Researcher: The binder covers a mostly helical surface, with hydrophobic side chains bordered by acidic ones, on a UrcA family protein from Nitrosomonadales.

The target's sequence is: MKKLALIALTFSSISAMAVEITDLEKVIRYGQVVQAAKTNHNNSQACVAQTGMIEALRNTDMVDALEIAKKEQATLCKVFNNKS

The starting antibody Fv is: VH: QVQLQESGPGLVKPSETLSLTCTVSGGSVTINRWSWIRQPPGKGLEWIGYIASNLRTNYNPSLKSRVTISVDTAKNQFSLNLNSVTAADTAVYYCARLLLSLRGWKAPITGFDVWGQGTPVTVSS VL: DIVMTQSPLSLPVTPGEPASMSCRSSQSLLSPLGNIYLDWYLQKPGQSPQLLIYLLSNRFSGVSDRFSGSGSGTNFTLKISRVEAEDVGVYYCMQNLQAPLTFGPGTKVDIK

Computed backbone of the complex, before any changes:
């Protein structure tokens, strides 16, 4: 009962807009990681973080930012995917 | 610089449909969220709804059964249809942009940052 | 629906002096990641609303540093450090955490 009530309350208290704001805030945090990784010349971390950002962006309506992020991913992950 | 301009009839008869259009200039209607907000005479602001860049709509539940917001990308416009109006729908109607921007990797910039000048609509016999 | 309330509803002010107004939400505006989705808008007489403050305390571009926002998850304050004549109008708080987006009833600021 307590676990089921907690799960039901969690689902019922999450709105579509609240879920989108969570994913928006994930985009910001992933962007910070990408910037830090690029500054440290860590191409593997930059690629992984960019991929996480794209996944968060898919849950938003920021279609312009998503397309920019996908273009950046191709560049960031080129070095990582080059016979790793 | 983005600018918004409402257009449409200022007088609508009860039970008819209120149709308003907002013309976007200096930017693309396909980016950001485009909202309608109204203000009855001498009263506060009421959010009607928005249409997002992925064409999904979000409407105030109090109006949802009567509201349609749509986009015309060719004309760079978005529109409000409010069906079955009554005197309670008399208000100044604003179109507004709900900005969502990730400038750098800081907190988002958000909010209704651009508004039209408002168009008064009276519902009367 | 998140209900927004404001006090006072009418705030007479004297130019050159500080002013303060409050807003309250019926539930927390705190996101899971720690942001508070509370905006402030000013509607000057005969004009459309304009954005002053977003995310509790961030001044929008071009807004005077005389304006500051602060608060907790349900209680919010807008302060004007030194009132000017052009600050006259109705100040609305708004929550941008969840639909429907909801405004407070406004605080009308007038010169005494």
């Amino acid at each position: 009962m307590k676990k089921l009530a907690l799960i039901a309350l969690t689902f019922s208290s999450i709105s579509a807009m609240a879920v989108e704001i969570t994913d928006l805030e994930k985009v910001i945090r992933y962007g910070q990681v990408v910037q830090a990784a690029k500054t440290n010349h860590n191409n593997s971390q930059a690629c992984v973080a960019q991929t996480g950002m794209i996944e968060a962006l898919r849950n938003t309506d920021m279609v312009d930012a998503l397309e920019i992020a996908k273009k950046e991913q191709a560049t960031l992950c080129k070095v990582f995917n080059n016979k790793s | 610089q983005v600018q918004l301009q409402e257009s449409g009839p200022g007088l609508v008869k009860p039970s008819e449909t209120l149709s308003l259009t907002c013309t976007v200039s200096g930017g693309s209607v396909t980016i950001n969220r485009w909202s309608w907000i109204r203000q009855p005479p001498g009263k506060g602001l009421e959010w009607i709804g928005y249409i997002a860049s992925n064409l999904r709509t979000n409407y105030n539940p109090s109006l949802k059964s009567r509201v349609t917001i749509s986009v015309d990308t060719a004309k760079n416009q978005f529109s409000l249809n409010l069906n079955s109006v009554t005197a309670a729908d008399t208000a100044v109607y604003y179109c507004a942009r709900l900005l969502l921007s990730l400038r750098g990797w800081k907190a988002p910039i958000t909010g209704f940052d651009v508004w039209g000048q408002g168009t008064p609509v009276t519902v009367s016999s | 629906d998140i209900v927004m309330t404001q006090s006072p509803l009418s705030l007479p002010v004297t130019p050159g002096e500080p002013a303060s107004m409050s807003c309250r939400s019926s539930q927390s505006l705190l996101s899971p990641l720690g942001n508070i989705y509370l905006d402030w808008y000013l509607q000057k007489p005969g004009q459309s609303p304009q954005l002053l403050i977003y995310l509790l305390s961030n001044r929008f571009s071009g807004v005077s540093d005389r304006f500051s926002g602060s608060g907790s998850g349900t209680n919010f304050t807008l302060k004007i450090s030194r009132v000017e004549a052009e600050d006259v109008g109705v100040y609305y708080c708004m929550q941008n955490l969840q639909a429907p987006l909801t405004f407070g009833p406004g605080t009308k600021v007038d010169i005494k």

Modeller: All structures and binding effects here are computed predictions, not measurements. H: and L: mark the antibody's heavy and light chains, and residues without a prefix are the target's. Numbering runs sequentially along each chain.

Researcher: With the starting design as the running best, what does H:Leu102Lys + L:Ser31Asn + L:Leu101Gln do?

Modeller: H:Leu102 lies against Leu24, Ile28 and Met62, L:Ser31 hydrogen bonds to Glu25, and L:Leu101 rests on Met17. The variant ranks far lower, with no dependable binding geometry. Burying lysine's charge among hydrophobic residues is a likely cost, though the other substitutions may contribute.

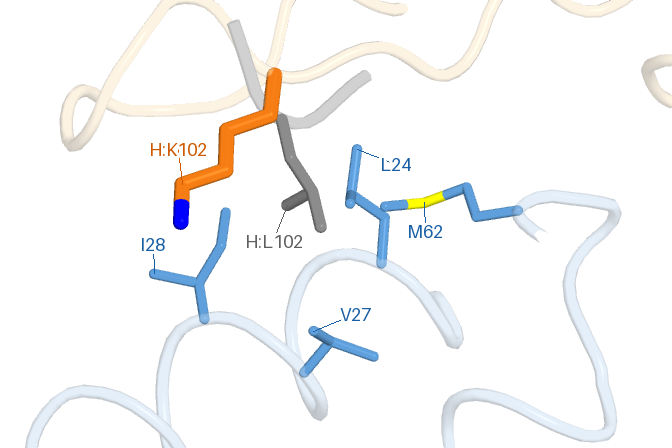
H:Leu102Lys beside Leu24, Val27, Ile28 and Met62, with the old side chain gray, the new one orange and target residues blue. Dashes in these pictures mark polar contacts in a single prediction; the text goes by what most predictions agree on, which may be fewer bonds.

Researcher: How about H:Leu100Phe + L:Tyr37Ala?

Modeller: H:Leu100, in CDR-H3, contacts Leu24 and Met62. L:Tyr37, in CDR-L1, leans on Ile21 and Glu25 and hydrogen bonds to the latter. Predicted binding is much weaker, and the placement becomes uncertain. Alanine supplies neither tyrosine's ring nor its hydroxyl, and phenylalanine may crowd the leucine's site.

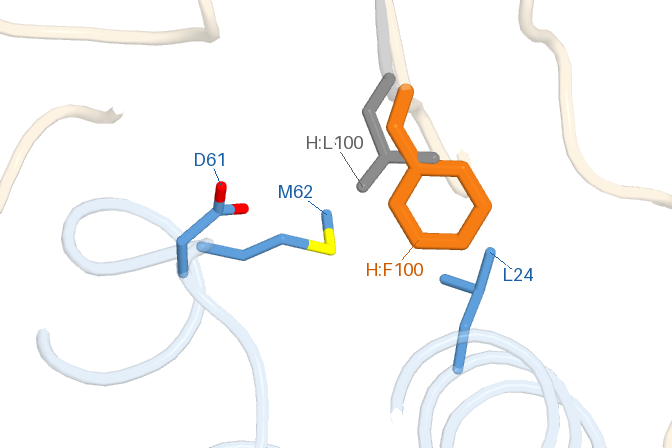
H:Leu100Phe near Leu24, Asp61 and Met62, overlaid on the earlier design's pose.

Researcher: And H:Tyr50Pro + H:Pro108Asp?

Modeller: H:Tyr50 only grazes Glu20, while H:Pro108 sits against Leu24 and Ile28. The predicted effect is strongly negative, leaving no trustworthy pose. Aspartate brings charge to a hydrophobic patch, and proline could distort the backbone at the start of CDR-H2.

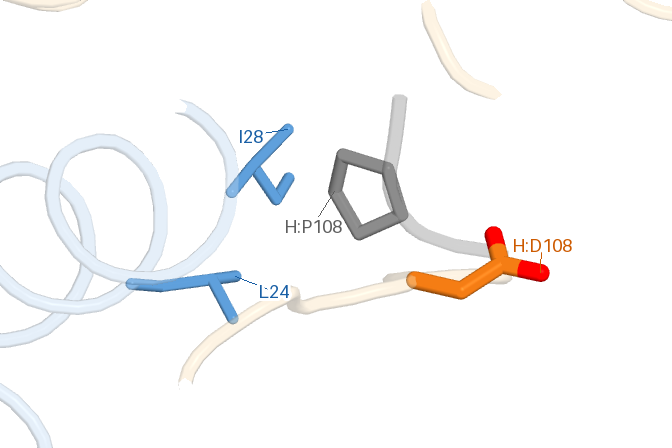
H:Pro108Asp with Leu24 and Ile28, overlaid on the earlier design's pose.

Researcher: What happens with H:Ile31Thr + H:Gly104Ser?

Modeller: H:Ile31 brushes Asp64, and H:Gly104 has no lasting contact with the target. This variant ranks higher and becomes the running best. Threonine still only brushes Asp64 and serine finds no steady partner, so the contacts do not explain the gain.

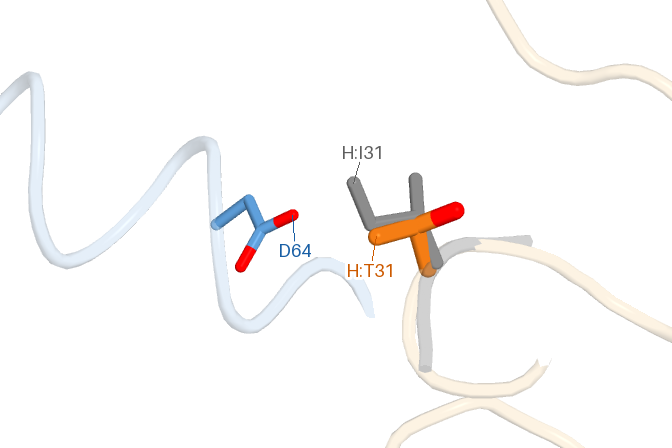
H:Ile31Thr next to Asp64.

Researcher: How does L:Leu33Ile + L:Leu101Phe compare?

Modeller: L:Leu33 nestles against Glu25 and Ile28 and makes a backbone hydrogen bond with Glu25, while L:Leu101 contacts Met17. The pair is predicted to be deleterious, and its pose is unreliable. Isoleucine branches close to the backbone and could disturb that bond, but the phenylalanine may also matter.

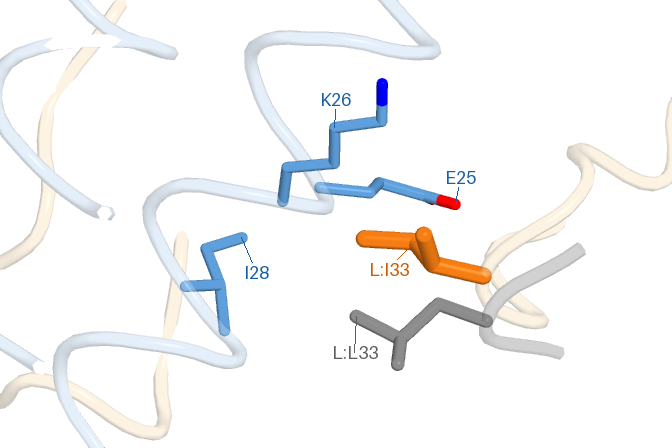
L:Leu33Ile near Glu25, Lys26 and Ile28, overlaid on the earlier design's pose.

Researcher: What about H:Asn58Asp + H:Leu102Tyr?

Modeller: H:Asn58 is marginally in contact with Met17. H:Leu102 now fits among Leu24, Val27, Ile28 and Met62. The variant scores far below the running best and has no well-defined placement. A rigid ring with a polar tip may fit poorly there, and aspartate adds negative charge near an already acidic surface.

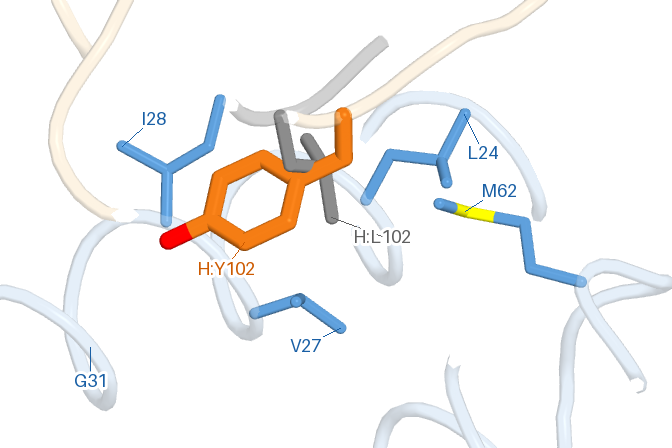
H:Leu102Tyr with Leu24, Val27, Ile28, Gly31 and Met62.

Researcher: What does H:Leu100Phe + L:Ser31Gly give?

Modeller: H:Leu100 meets Leu24 and Met62, and L:Ser31 hydrogen bonds to Glu25. Predicted binding is far weaker, with no convincing pose. Phenylalanine at H:100 is again suspect, but both variants carrying it also remove a hydroxyl bonded to Glu25, so the causes cannot be separated.

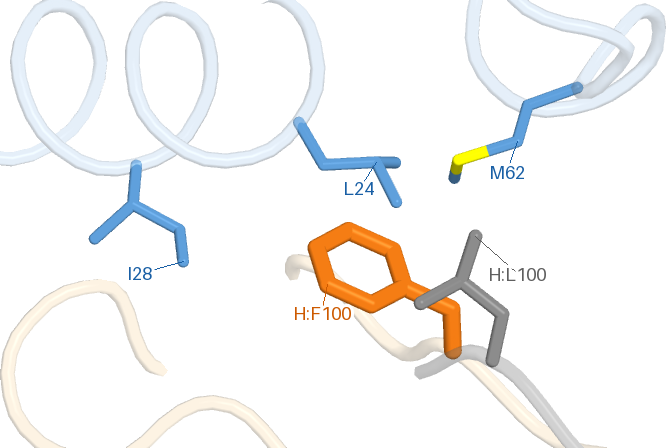
H:Leu100Phe beside Leu24, Ile28 and Met62.

Researcher: And L:Ala99Thr + L:Leu101Ile?

Modeller: Both original residues belong to CDR-L3 and lie against Met17. The variant ranks lower. Threonine merely skims Ala18 and isoleucine keeps no consistent contact, so the lost packing around Met17 may account for the drop.

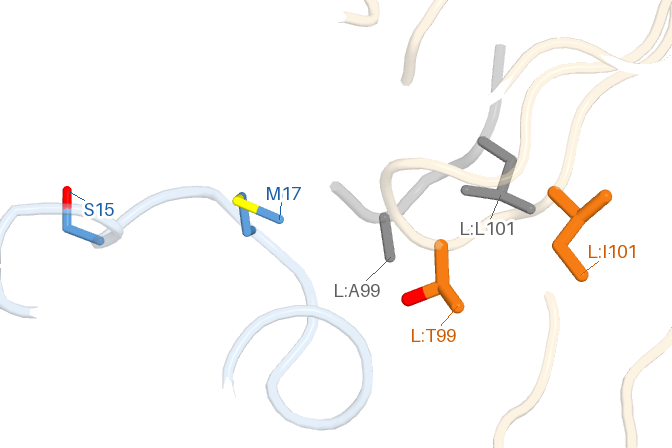
L:Ala99Thr + L:Leu101Ile near Ser15 and Met17.

Researcher: How does H:Arg33Lys + H:Pro108Val fare?

Modeller: H:Arg33, in CDR-H1, forms salt bridges with Glu20 and Asp61, and H:Pro108 contacts Leu24 and Ile28. The substitutions are predicted to be strongly deleterious, and the docking is unresolved. Lysine keeps the charge but lacks arginine's broad guanidinium group for engaging carboxylates. Valine stays hydrophobic but gives up proline's backbone constraint. Either loss could matter.

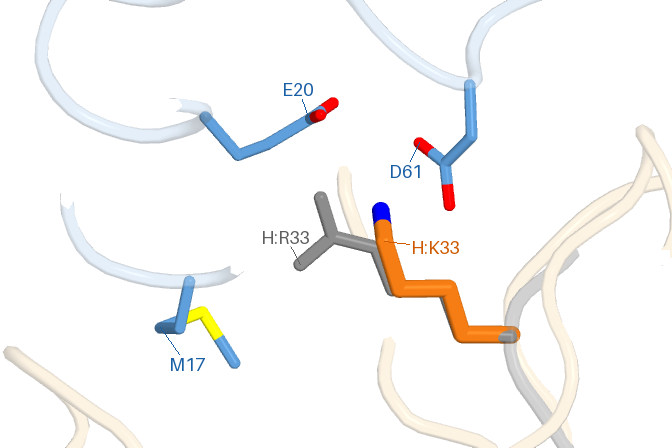
H:Arg33Lys with Met17, Glu20 and Asp61, overlaid on the earlier design's pose.

Researcher: What about H:Ala107Val + L:Tyr37Met + L:Leu97Gln?

Modeller: H:Ala107 grazes Ile28, and L:Leu97 lightly touches Met17, Ala18 and Ile21. L:Tyr37 rests on Ile21 and hydrogen bonds to Glu25. The variant ranks much lower, without a credible pose. Like alanine, methionine cannot replace tyrosine's hydrogen bond, a plausible shared cause, although neither substitution appears alone.

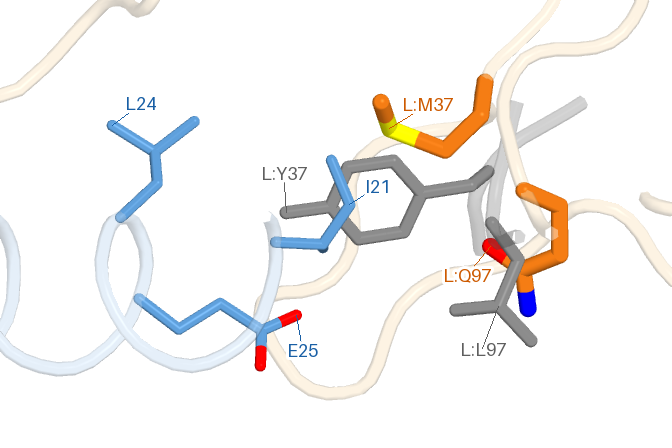
L:Tyr37Met + L:Leu97Gln with Ile21, Leu24 and Glu25.

Researcher: And H:Arg33Gly + H:Asn54Leu?

Modeller: H:Arg33 pairs with Glu20 and Asp61, and H:Asn54 also lies against Asp61. The predicted effect is large and negative, and the binder has no clear position. Glycine cannot form salt bridges, and leucine offers a carboxylate no polar partner, so this acidic edge probably goes unsatisfied.

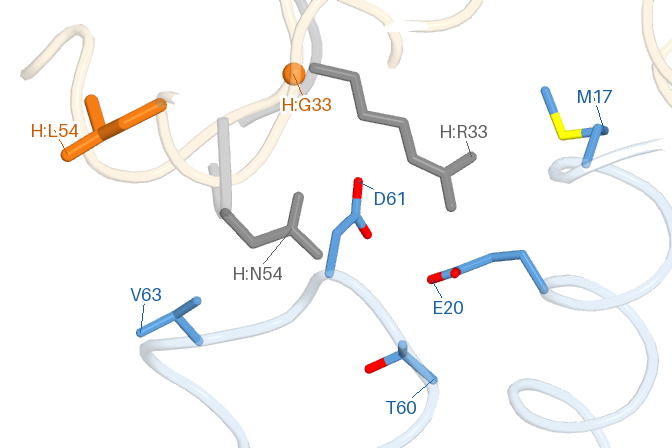
H:Arg33Gly + H:Asn54Leu near Met17, Glu20, Thr60, Asp61 and Val63, overlaid on the earlier design's pose.

Researcher: What does H:Lys106Ser + L:Asn35Phe do?

Modeller: H:Lys106 skims Ile28 and Gln32, and L:Asn35 hydrogen bonds to Glu25. The variant scores above the running best and replaces it. Phenylalanine trades that bond for packing against Ile28, while serine only grazes Ile28. Elsewhere, H:Tyr50 gains a hydrogen bond to Glu20, H:Trp105 shifts from Ile28 and Gly31 toward Leu57 and Ala65, and H:Leu102 loses Val27. The new hydrophobic contacts may outweigh the losses, but neither substitution can take sole credit.

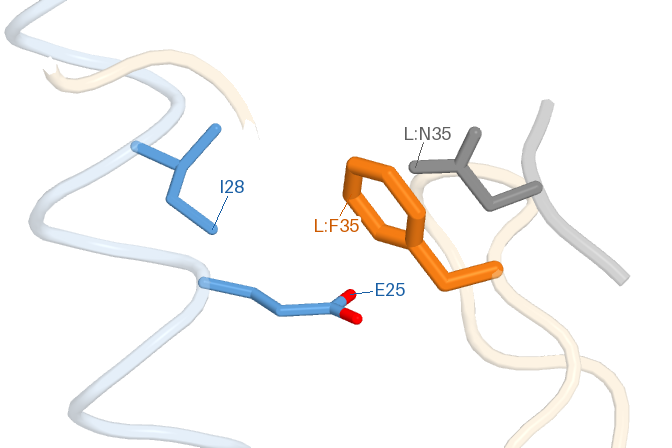
L:Asn35Phe beside Glu25 and Ile28.

Researcher: What happens with H:Ser104Gly + L:Phe35Asn?

Modeller: H:Ser104 has no persistent target contact, and L:Phe35 lies on Ile28. Predicted binding is weaker. Asparagine regains its hydrogen bond to Glu25 and H:Leu102 recovers Val27, while glycine makes no steady contact. This suggests that covering Ile28 is worth more than that bond, though glycine could also be loosening CDR-H3.

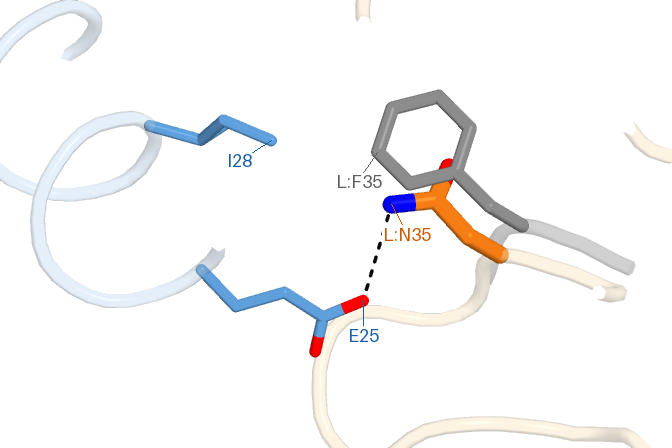
L:Phe35Asn with Glu25 and Ile28.

Researcher: How about H:Leu102Met + L:Asn96Gln + L:Leu101Tyr?

Modeller: H:Leu102 contacts Leu24, Ile28 and Met62, L:Asn96 just reaches Ile21, and L:Leu101 by now has no stable contact. The combination is predicted to be beneficial and becomes the running best. Methionine keeps leucine's partners and adds Val27, perhaps because it is flexible and nonpolar. The longer glutamine settles against Ile21, and tyrosine rests on Ala18 and hydrogen bonds to Glu20. Any of these could contribute.

Nearby, H:Ser53 moves its hydrogen bond from the backbone of Asp61 to the side chain, and H:Ala52 loses contact with that residue. H:Leu100 gains Thr60, and H:Trp105 gains Val27 but leaves Ile68.

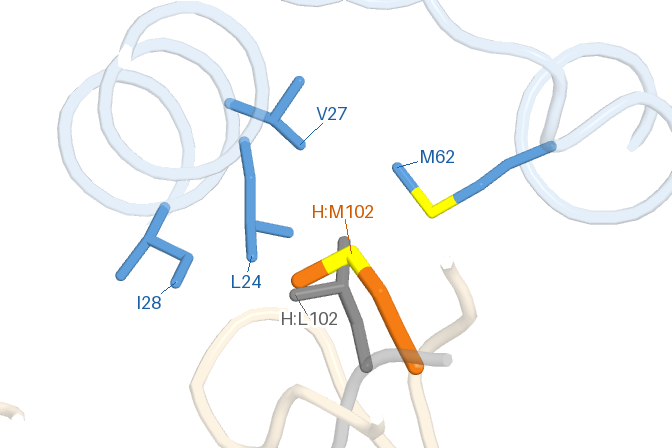
H:Leu102Met among Leu24, Val27, Ile28 and Met62.

Researcher: And H:Ser106His + L:Pro32Lys + L:Tyr101Ile?

Modeller: H:Ser106 brushes Ile28, L:Pro32 sits on Met17, and L:Tyr101 engages Ala18 and Glu20. The variant scores far below the running best. Histidine only grazes Gln32, lysine only grazes Glu25, and isoleucine has no steady partner. H:Leu100 also loses Met62, and H:Trp105 loses Leu57 and Ala65. Losing the proline's packing and the tyrosine's hydrogen bond may unsettle the wider interface.

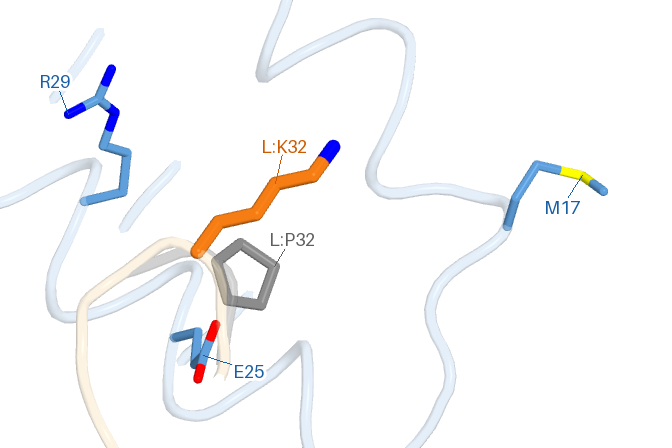
L:Pro32Lys near Met17, Glu25 and Arg29.

Researcher: Which design is best overall?

Modeller: The one carrying H:Ile31Thr + H:Leu102Met + H:Gly104Ser + H:Lys106Ser + L:Asn35Phe + L:Asn96Gln + L:Leu101Tyr. It ranks far higher than the start, and its predicted interface is moderately confident.

Its sequence is: VH: QVQLQESGPGLVKPSETLSLTCTVSGGSVTTNRWSWIRQPPGKGLEWIGYIASNLRTNYNPSLKSRVTISVDTAKNQFSLNLNSVTAADTAVYYCARLLLSMRSWSAPITGFDVWGQGTPVTVSS VL: DIVMTQSPLSLPVTPGEPASMSCRSSQSLLSPLGFIYLDWYLQKPGQSPQLLIYLLSNRFSGVSDRFSGSGSGTNFTLKISRVEAEDVGVYYCMQQLQAPYTFGPGTKVDIK

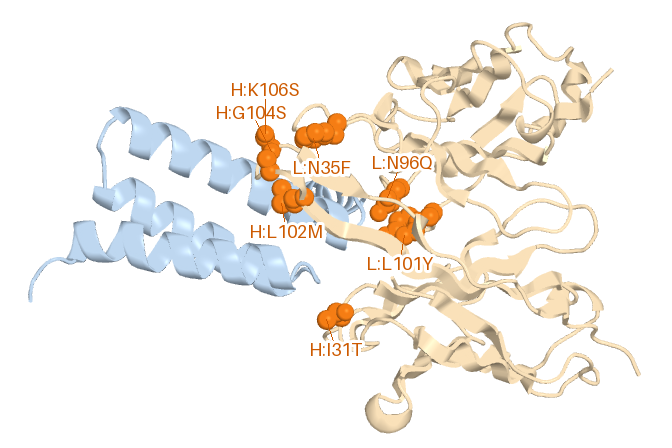
The final complex, with the target pale blue, the binder pale orange and side chains that differ from the start as orange spheres.

Researcher: What does this target want from a binder?

Modeller: The predictions favor nonpolar cover for Leu24, Val27, Ile28 and Met62. That comes from leucine at H:100, methionine at H:102 and proline at H:108, with L:Leu33 and L:Phe35 also covering Ile28. H:Trp105, which no variant changes, extends from Val27 to Met53, Leu57, Ala65 and Ala69.

They also favor polar partners for the acidic rim: H:Arg33 and H:Ser53 for Asp61, the hydroxyls of H:Tyr50 and L:Tyr101 for Glu20, and those of L:Ser31 and L:Tyr37 for Glu25. L:Pro32 and L:Leu97 cover Met17, and L:Gln96 joins L:Tyr37 against Ile21.

The predictions disfavor variants with charge at H:102 or H:108, aromatic rings at H:100 or H:102, or replacements for H:Arg33, L:Ser31 or L:Tyr37. Since the substitutions always come in combination, these preferences remain inferences. Hydrogen bonds need weighing individually: the higher-ranking designs give one up at L:35 for hydrophobic contact while keeping the other partners of Glu25 in place.